Interviewer: The target is a LytTR family DNA-binding domain-containing protein from Runella sp., possibly just one domain of it.

Target sequence: MIKKESANSDFIFVKEGYDWVRVSIEDLLYIESDGNYLTFKEKSRKILTRMTMTEALEMLPQKHFFRIHKSYLVNLKHIQKIEKHQVSVLGNELVPISANARDEFMEALRQTWNVK

Starting binder, a 93-residue minibinder: MSRIERLAERARRLIRRFSNRPLTAGDAKLLIRVGMSIDHLEVLSDLYIVAFKYRDDVLAQTGLSDEEKRELRRLYREFKRKVRRVERRRARQ

Here is the predicted structure of the unmutated complex.
């Protein structure tokens, strides 16, 4: 069970094995889902926890994260380059863009990051 | 103590032992082998997390032959399939 105050916190705690791990919202690059498991990717580490994407969305500030692919939630603050089928994020990580999410994703960027 | 309970206790000890350190290839094989014998979802889920946290590091370990890497990839794939199977069974009940 994830214990977290409101979505206004700078941190969340997720359970990885028997440890509770602090995840910094600002340092979080993207989240990858695989079944009932999420990988929280920070620049220098990843944290694997049993959690659905729906549960993660309830914990995270909405305005900075976008469901760019069925299996990925990306932090818009860390996008470095946008390609046709993928984005790069800080640390040279690549995150795919699903075809059906691309138009909405580009619109979210225009509203947030002045992308033309 | 039943066989199922003994396996679960062994699994919990392995989870504790390996939660905070990188796995060797041998450690990964041991965790997976125990996981293939566990149907208790909560314990199996914790084993999955420990085994998969360092999967890329295990596969990148120096000294592994290409054949050893292929065997490890197969074991990780089979374990993931087993976890999904147990999860589906639980969801139907």
């Amino acid at each position: 069970m994830i214990k977290k105050e409101s979505a206004n916190s700078d941190f969340i705690f997720v359970k990885e094995g028997y440890d509770w791990v602090r995840v910094s919202i600002e340092d979080l690059l993207y989240i990858e889902s695989d079944g009932n498991y999420l990988t929280f990717k920070e620049k220098s580490r990843k944290i694997l926890t049993r959690m659905t994407m729906t549960e993660a969305l309830e914990m995270l500030p909405q305005k900075h994260f976008f469901r760019i692919h069925k299996s990925y939630l990306v932090n818009l603050k860390h996008i470095q380059k946008i390609e046709k089928h993928q984005v790069s994020v800080l640390g040279n990580e690549l995150v795919p863009i699903s075809a059906n999410a691309r138009d909405e994703f580009m619109e979210a960027l225009r509203q947030t990051w002045n992308v033309k | 103590m039943s066989r199922i309970e003994r396996l679960a206790e062994r699994a919990r000890r392995l989870i504790r032992r390996f939660s905070n350190r990188p796995l060797t290839a041998g450690d990964a094989k041991l965790l997976i082998r125990v996981g293939m014998s566990i149907d208790h979802l909560e314990v199996l889920s914790d084993l999955y997390i420990v085994a998969f946290k360092y999967r890329d590091d295990v596969l990148a370990q120096t000294g592994l032959s290409d054949e050893e890497k292929r065997e490890l990839r197969r074991l990780y794939r089979e374990f993931k399939r087993k976890v999904r199977r147990v999860e589906r069974r639980r969801a139907r009940q």

Structures and outcomes alike are computed by a predictive model, not measured. The first mutant is K53->M, on the binder's helix 3. What does K53 do before the change?

Designer: K53 lies against the target's E16 and forms a salt bridge with it. The mutant is predicted to bind more weakly, so K53 stays. The model cannot place M53 with confidence. A likely reason is charge: methionine has none to offer E16.

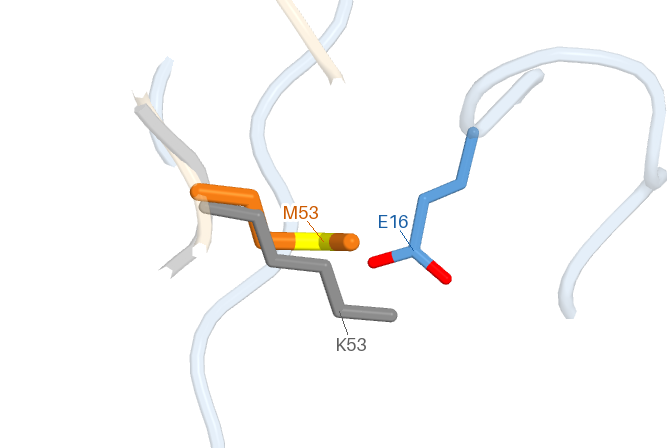
K53->M near the target's E16, with the old side chain in gray, the new one in orange and the target in blue. These views use one predicted model apiece and draw its polar contacts as dashes; the text counts only contacts that most of the models share.

Interviewer: Next come two replacements together, D46->L + Q61->S. Where are these residues?

Designer: D46 is on helix 3 and makes only slight contact with the target's G17 and Y18. Q61 is in a loop and has no lasting contact with the target. This mutant is predicted to bind more tightly, and both replacements are carried forward. L46 now rests against G17 and Y18, while S61 still touches nothing steadily. Elsewhere, the binder's K80 gains packing against D34, and I49 loses its contact with T49. Leucine's greasy side chain probably suits the tyrosine better than a charged aspartate does, but the two changes were never separated, so neither can claim the gain.

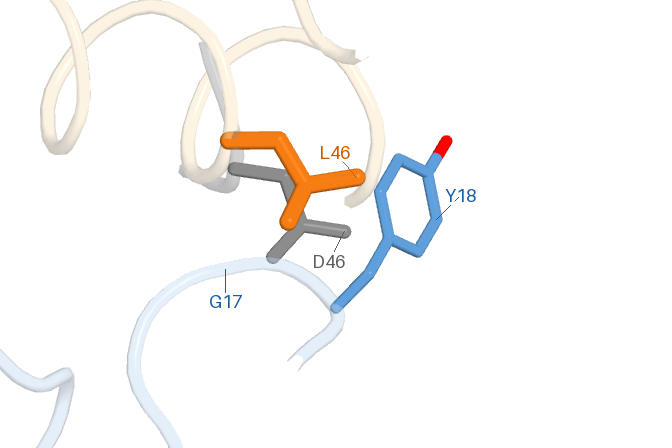
D46->L beside the target's G17 and Y18.

Interviewer: Now helix 1, with R16->I. What is the arginine touching?

Designer: It packs against the target's Y18. The replacement is predicted to bind much more weakly, so R16 remains in the best design so far. I16 has no reliably predicted position, which leaves no new contacts to read. Isoleucine is shorter and uncharged, so losing the arginine's reach or charge may matter.

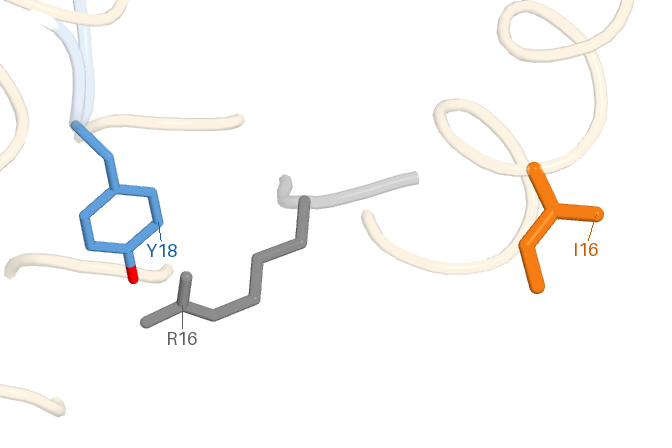
R16->I near the target's Y18, with the mutant laid onto the earlier design's pose.

Interviewer: Would an aromatic residue behave differently there? The next mutant is R16->Y.

Designer: The starting point is the same: R16 packed against the target's Y18. Tyrosine brings a large ring that could, in principle, stack on another tyrosine. Even so, this mutant is also predicted to bind much more weakly, and R16 stays again. The model is unsure where Y16 goes. Since a greasy residue and an aromatic one both do badly, the shared loss of positive charge is a plausible cause, though the contacts don't prove it.

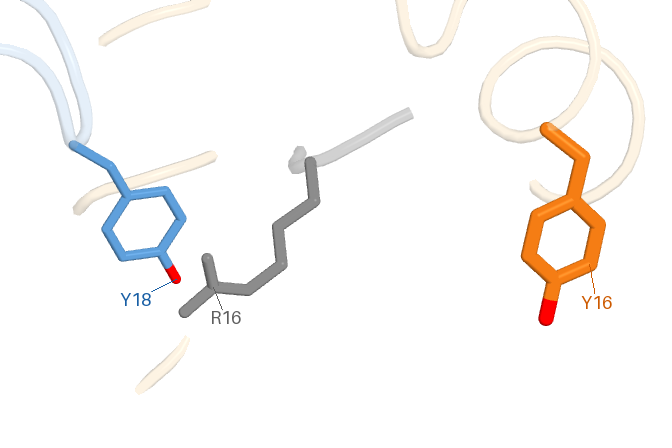
R16->Y near the target's Y18, with the mutant laid onto the earlier design's pose.

Interviewer: Back to position 46, where leucine now sits. The replacement is L46->N. What is at stake?

Designer: L46 covers the target's G17 and Y18, and asparagine gives up greasy surface for a polar group. The mutant is predicted to bind more tightly, so N46 replaces L46 in the best design so far. N46 keeps the packing on G17 and Y18. Nearby, the binder's E42 gains packing and a hydrogen bond with Y18, and I49 regains its contact with T49. Perhaps a neutral, polar side chain suits this spot because tyrosine has both a ring and a polar hydroxyl.

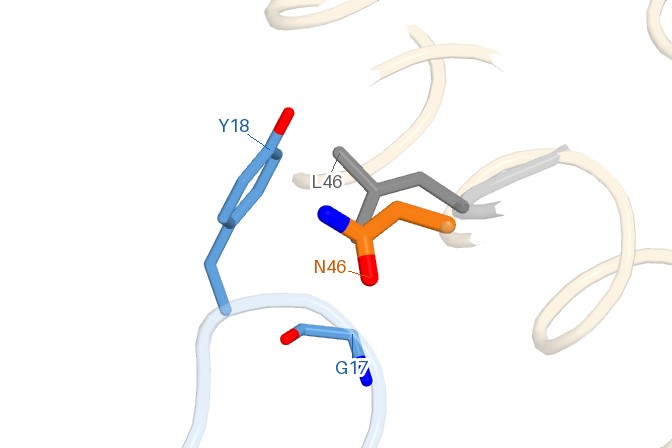
L46->N beside the target's G17 and Y18.

Interviewer: E87->Q, on helix 4, is a small change in shape. What does the glutamate do?

Designer: E87 hydrogen-bonds to the target's N36 and Y37, packs on N36 and forms a salt bridge with R50. Glutamine is nearly the same size but neutral. The mutant is predicted to bind much more weakly, and E87 is kept. Q87 holds on to the hydrogen bond with Y37 but loses the other contacts, and a hydrogen bond from the backbone of the binder's K53 to the target's K46 also disappears. Because the size barely changes, the missing negative charge opposite R50 is the likeliest reason.

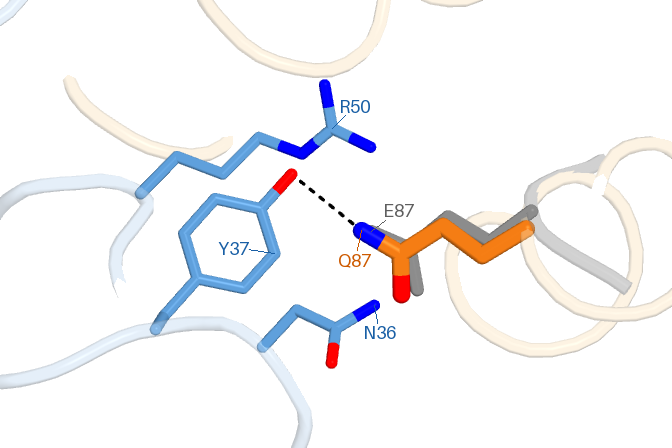
E87->Q near the target's N36, Y37 and R50.

Interviewer: Then F52->M, on helix 3. Is F52 a major contact?

Designer: No, it only grazes the target's K46 and L48. Still, the mutant is predicted to bind more tightly, and M52 is carried forward. M52 grazes the same two residues. Around it, N46 gains a hydrogen bond to the target's Y18, while E42 loses its contacts with Y18 and S45 loses a hydrogen bond to Y37. With gains and losses so mixed, the contacts don't really explain the improvement.

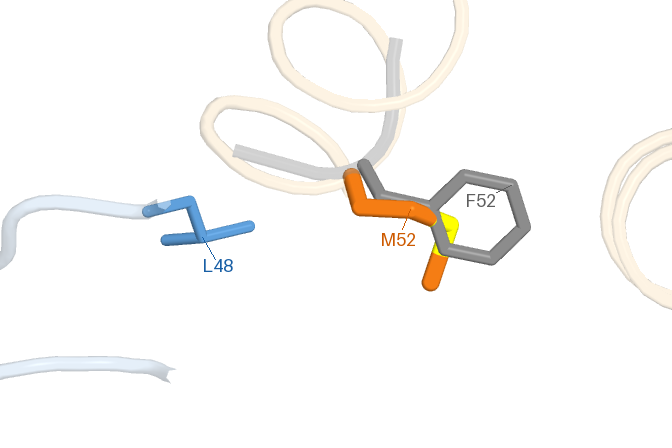
F52->M near the target's L48.

Interviewer: The next mutant pairs L41->Y + K53->M. What do the old residues contribute?

Designer: Both are on helix 3. L41 packs against the target's R50, and K53 has its packing and salt bridge with E16. The pair is predicted to bind much more weakly, so neither replacement is kept. Y41 still lies against R50, and M53 still touches E16, but without the salt bridge. S45 gains a hydrogen bond to Y37, yet E87 loses its packing on Y37 and its salt bridge with R50. Two charge pairings vanish together, which may explain the result. K53->M was also unfavorable alone in an earlier background, but L41->Y has not been tested by itself.

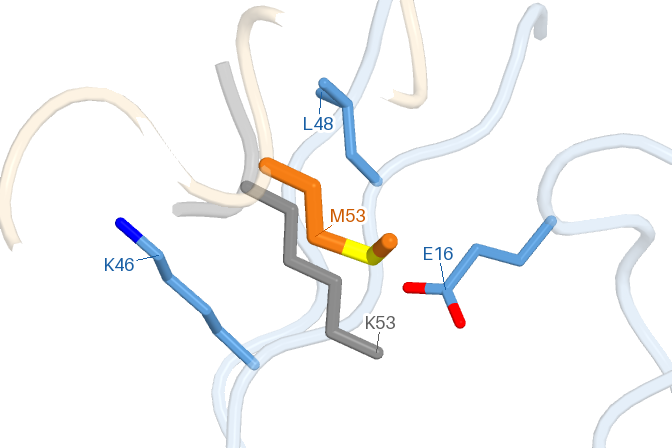
K53->M, from the double mutant, near the target's E16, K46 and L48.

Interviewer: What about a single change at position 41, L41->F?

Designer: L41 again starts out packed on the target's R50. The mutant is predicted to bind more weakly, so leucine stays. F41 keeps the R50 contact, and hydrogen bonds appear from E42 to Y18 and from S45 to Y37. Against that, S45 loses its packing on Y37, I49 loses E16 and E87 loses its packing on N36. The binder's R90 also ends up close to R50, positive beside positive. The larger ring may be disturbing its neighbors.

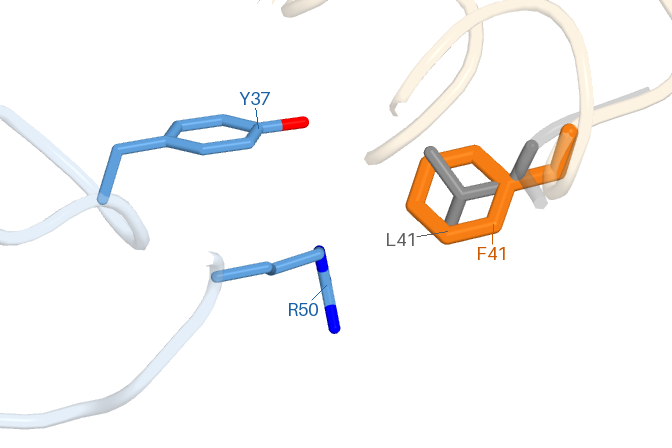
L41->F near the target's Y37 and R50.

Interviewer: Position 52 returns with M52->H. Could histidine make more of that edge?

Designer: M52 makes only light contact with the target's K46 and L48. The histidine mutant is predicted to bind more weakly, and M52 stays. H52 actually packs more firmly on L48, and S45 gains a hydrogen bond to Y37. But I49 loses its contact with E16, and E87 loses its packing on Y37. A better local contact doesn't make a better interface here. One possibility is that a ring fits less well than methionine's flexible chain.

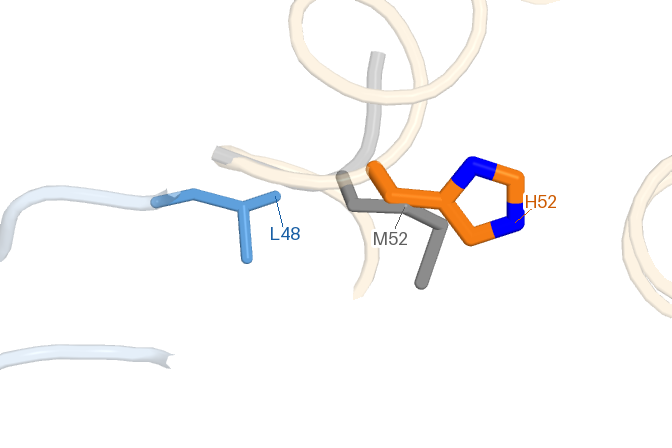
M52->H near the target's L48.

Interviewer: Now two charged positions change together: K53->H + E87->R. What do they hold?

Designer: K53 pairs with the target's E16. E87 hydrogen-bonds to N36 and Y37, packs on both and pairs with R50. The mutant is predicted to bind much more weakly, and both original residues stay. Neither new side chain is placed with confidence. Arginine at 87 would set positive charge against the positive R50, a likely source of repulsion, although the result belongs to the pair.

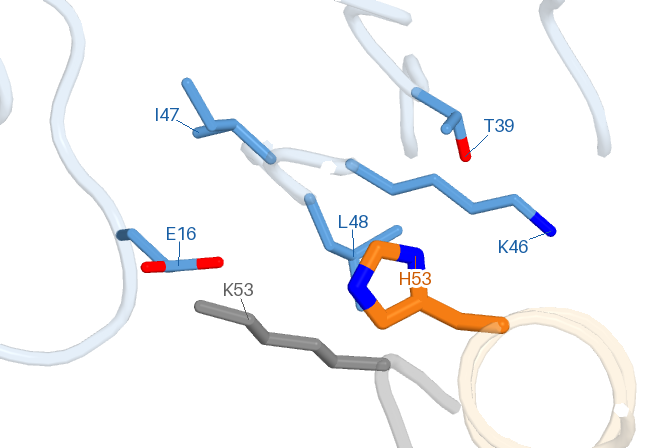
K53->H, from the double mutant, near the target's E16, T39, K46, I47 and L48.

Interviewer: And M52->Y, a larger ring at the same edge?

Designer: The old residue is the same M52, lightly touching K46 and L48. This mutant is predicted to bind more weakly, so methionine remains. Y52 only skims L48. As with histidine, S45 gains a hydrogen bond to Y37 while I49 loses E16 and E87 loses its packing on Y37. Phenylalanine, histidine and tyrosine all compare poorly with methionine here, which fits the idea that a ring is unwelcome.

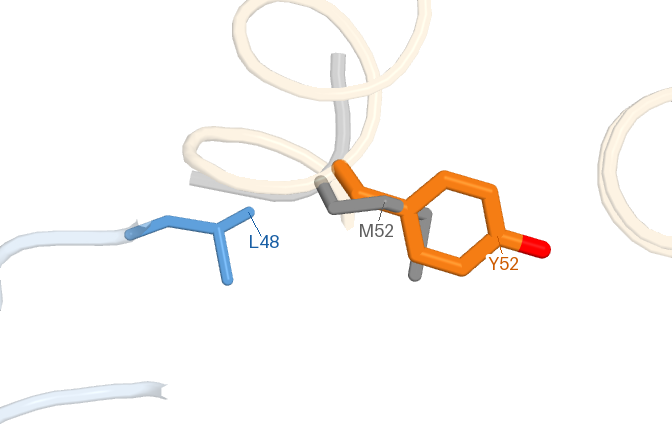
M52->Y near the target's L48.

Interviewer: The next double mutant is L41->D + E87->W. Could a negative charge at 41 stand in for the one at 87?

Designer: Both old residues meet the target's R50: L41 by packing, E87 through its salt bridge. E87 also contacts N36 and Y37. The mutant is predicted to bind much more weakly, so L41 and E87 stay. The model settles on no dependable position for D41 or W87. Tryptophan cannot supply the charge that E87 offers R50, and aspartate at 41 apparently doesn't make up for it. The separate effects remain unknown.

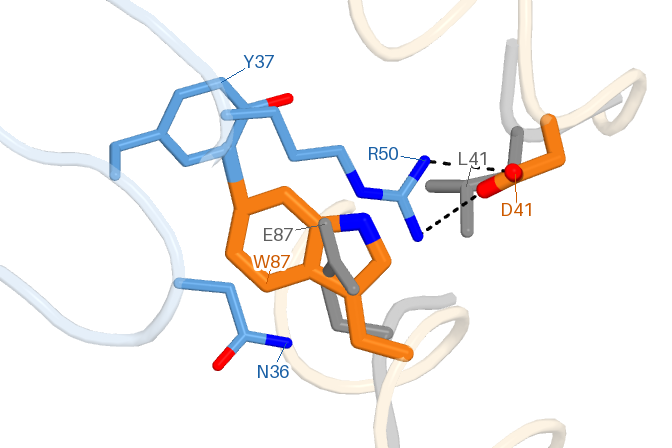
L41->D and E87->W near the target's N36, Y37 and R50.

Interviewer: Then two isoleucines change, I15->F + I49->N. What do they cover?

Designer: I15, on helix 1, packs on the target's Y18. I49, on helix 3, sits against E16, Y37, L48 and T49. The mutant is predicted to bind much more weakly, and both isoleucines are kept. The binder takes up a different pose: F15 has no steady contact, while N49 packs on the target's F13 and M59 and its side chain hydrogen-bonds to the backbone of F13. Swapping greasy I49 for a polar residue may weaken the original arrangement, but the two changes can't be untangled.

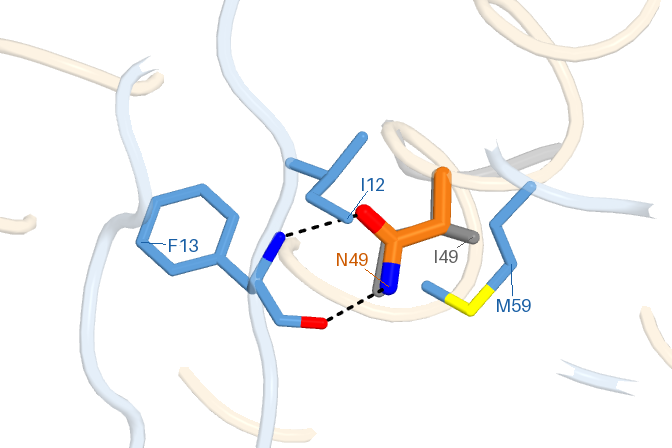
I49->N near the target's I12, F13 and M59, with the old binder laid onto the new pose.

Interviewer: R84->M is on helix 4. What does the arginine do?

Designer: It forms a salt bridge with the target's D34. Here the predicted binding is essentially unchanged, so the best design so far keeps R84. M84 packs on Y37 instead. The binder's N20 gains a hydrogen bond to D19 and E42 gains one to Y18, while N46 loses its own to Y18. Greasy contact with the tyrosine may roughly offset the lost charge pair.

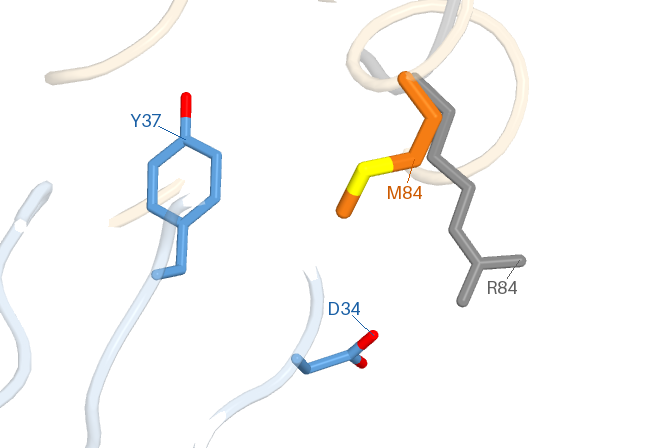
R84->M near the target's D34 and Y37.

Interviewer: And A11->I + K53->F?

Designer: A11, on helix 1, just reaches the target's Y18, and K53 holds E16. The mutant is predicted to bind much more weakly, so neither replacement is adopted. I11 has no steady contact. F53 packs on K46 and its backbone hydrogen-bonds there, but the link to E16 is gone. S45 gains a hydrogen bond to Y37, whereas I15 loses Y18, I49 loses E16 and E87 loses its packing on Y37. Phenylalanine can't replace the lysine's charge, though A11->I may contribute too.

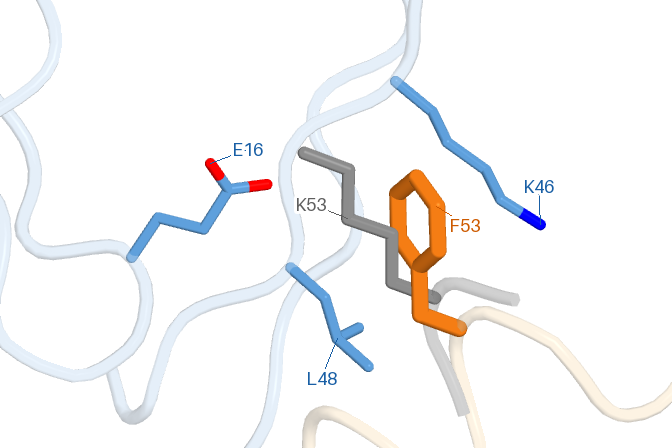
K53->F, from the double mutant, near the target's E16, K46 and L48.

Interviewer: That was the last mutant. Which design is best overall?

Designer: The one carrying D46->N, Q61->S and F52->M relative to the start. It is predicted to bind far more tightly than the starting design.

Final sequence: MSRIERLAERARRLIRRFSNRPLTAGDAKLLIRVGMSIDHLEVLSNLYIVAMKYRDDVLASTGLSDEEKRELRRLYREFKRKVRRVERRRARQ

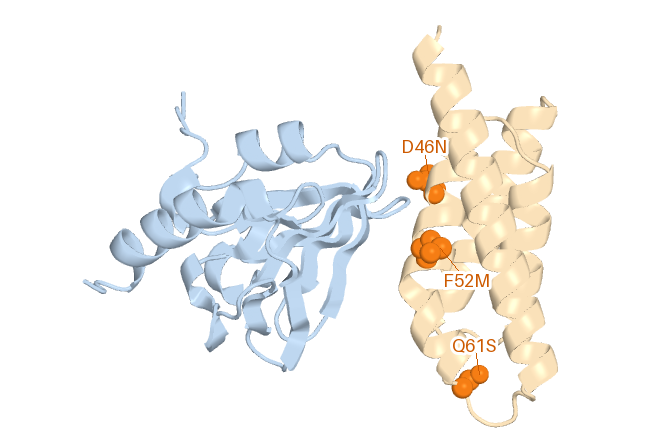
The whole final complex, with the target in pale blue, the binder in pale orange and the side chains that differ from the start as orange spheres.

Interviewer: So what does this target want from a binder?

Designer: The predictions favor matching its charges and covering its two exposed tyrosines.

For charge, keep a lysine at 53 for the target's E16; every mutant that loses it fares worse, once as a single change. Keep a glutamate at 87 for R50, since even neutral glutamine is predicted to cost a lot. D56 pairs with K46, and K80 and R84 pair with D34. R84 looks negotiable, as methionine does about as well; the other two are untested.

For the tyrosines, R12, I15 and N46 gather on Y18, while S45, Y48, I49, V83 and E87 meet Y37. Position 46 favors a small, neutral, polar side chain. I15 and I49 look best left greasy, though they were only changed together. R16 deserves caution: both replacements are predicted to do badly, yet it has no steady contact in the final model, so its role is unclear.

At the edges, the predictions favor leucine at 41 over phenylalanine, and methionine at 52 over any ring tried. Avoid neutral residues at 53 or 87 and positive charge facing R50. And don't judge a replacement by its own new contact alone: H52 gains one and is still predicted to bind more weakly.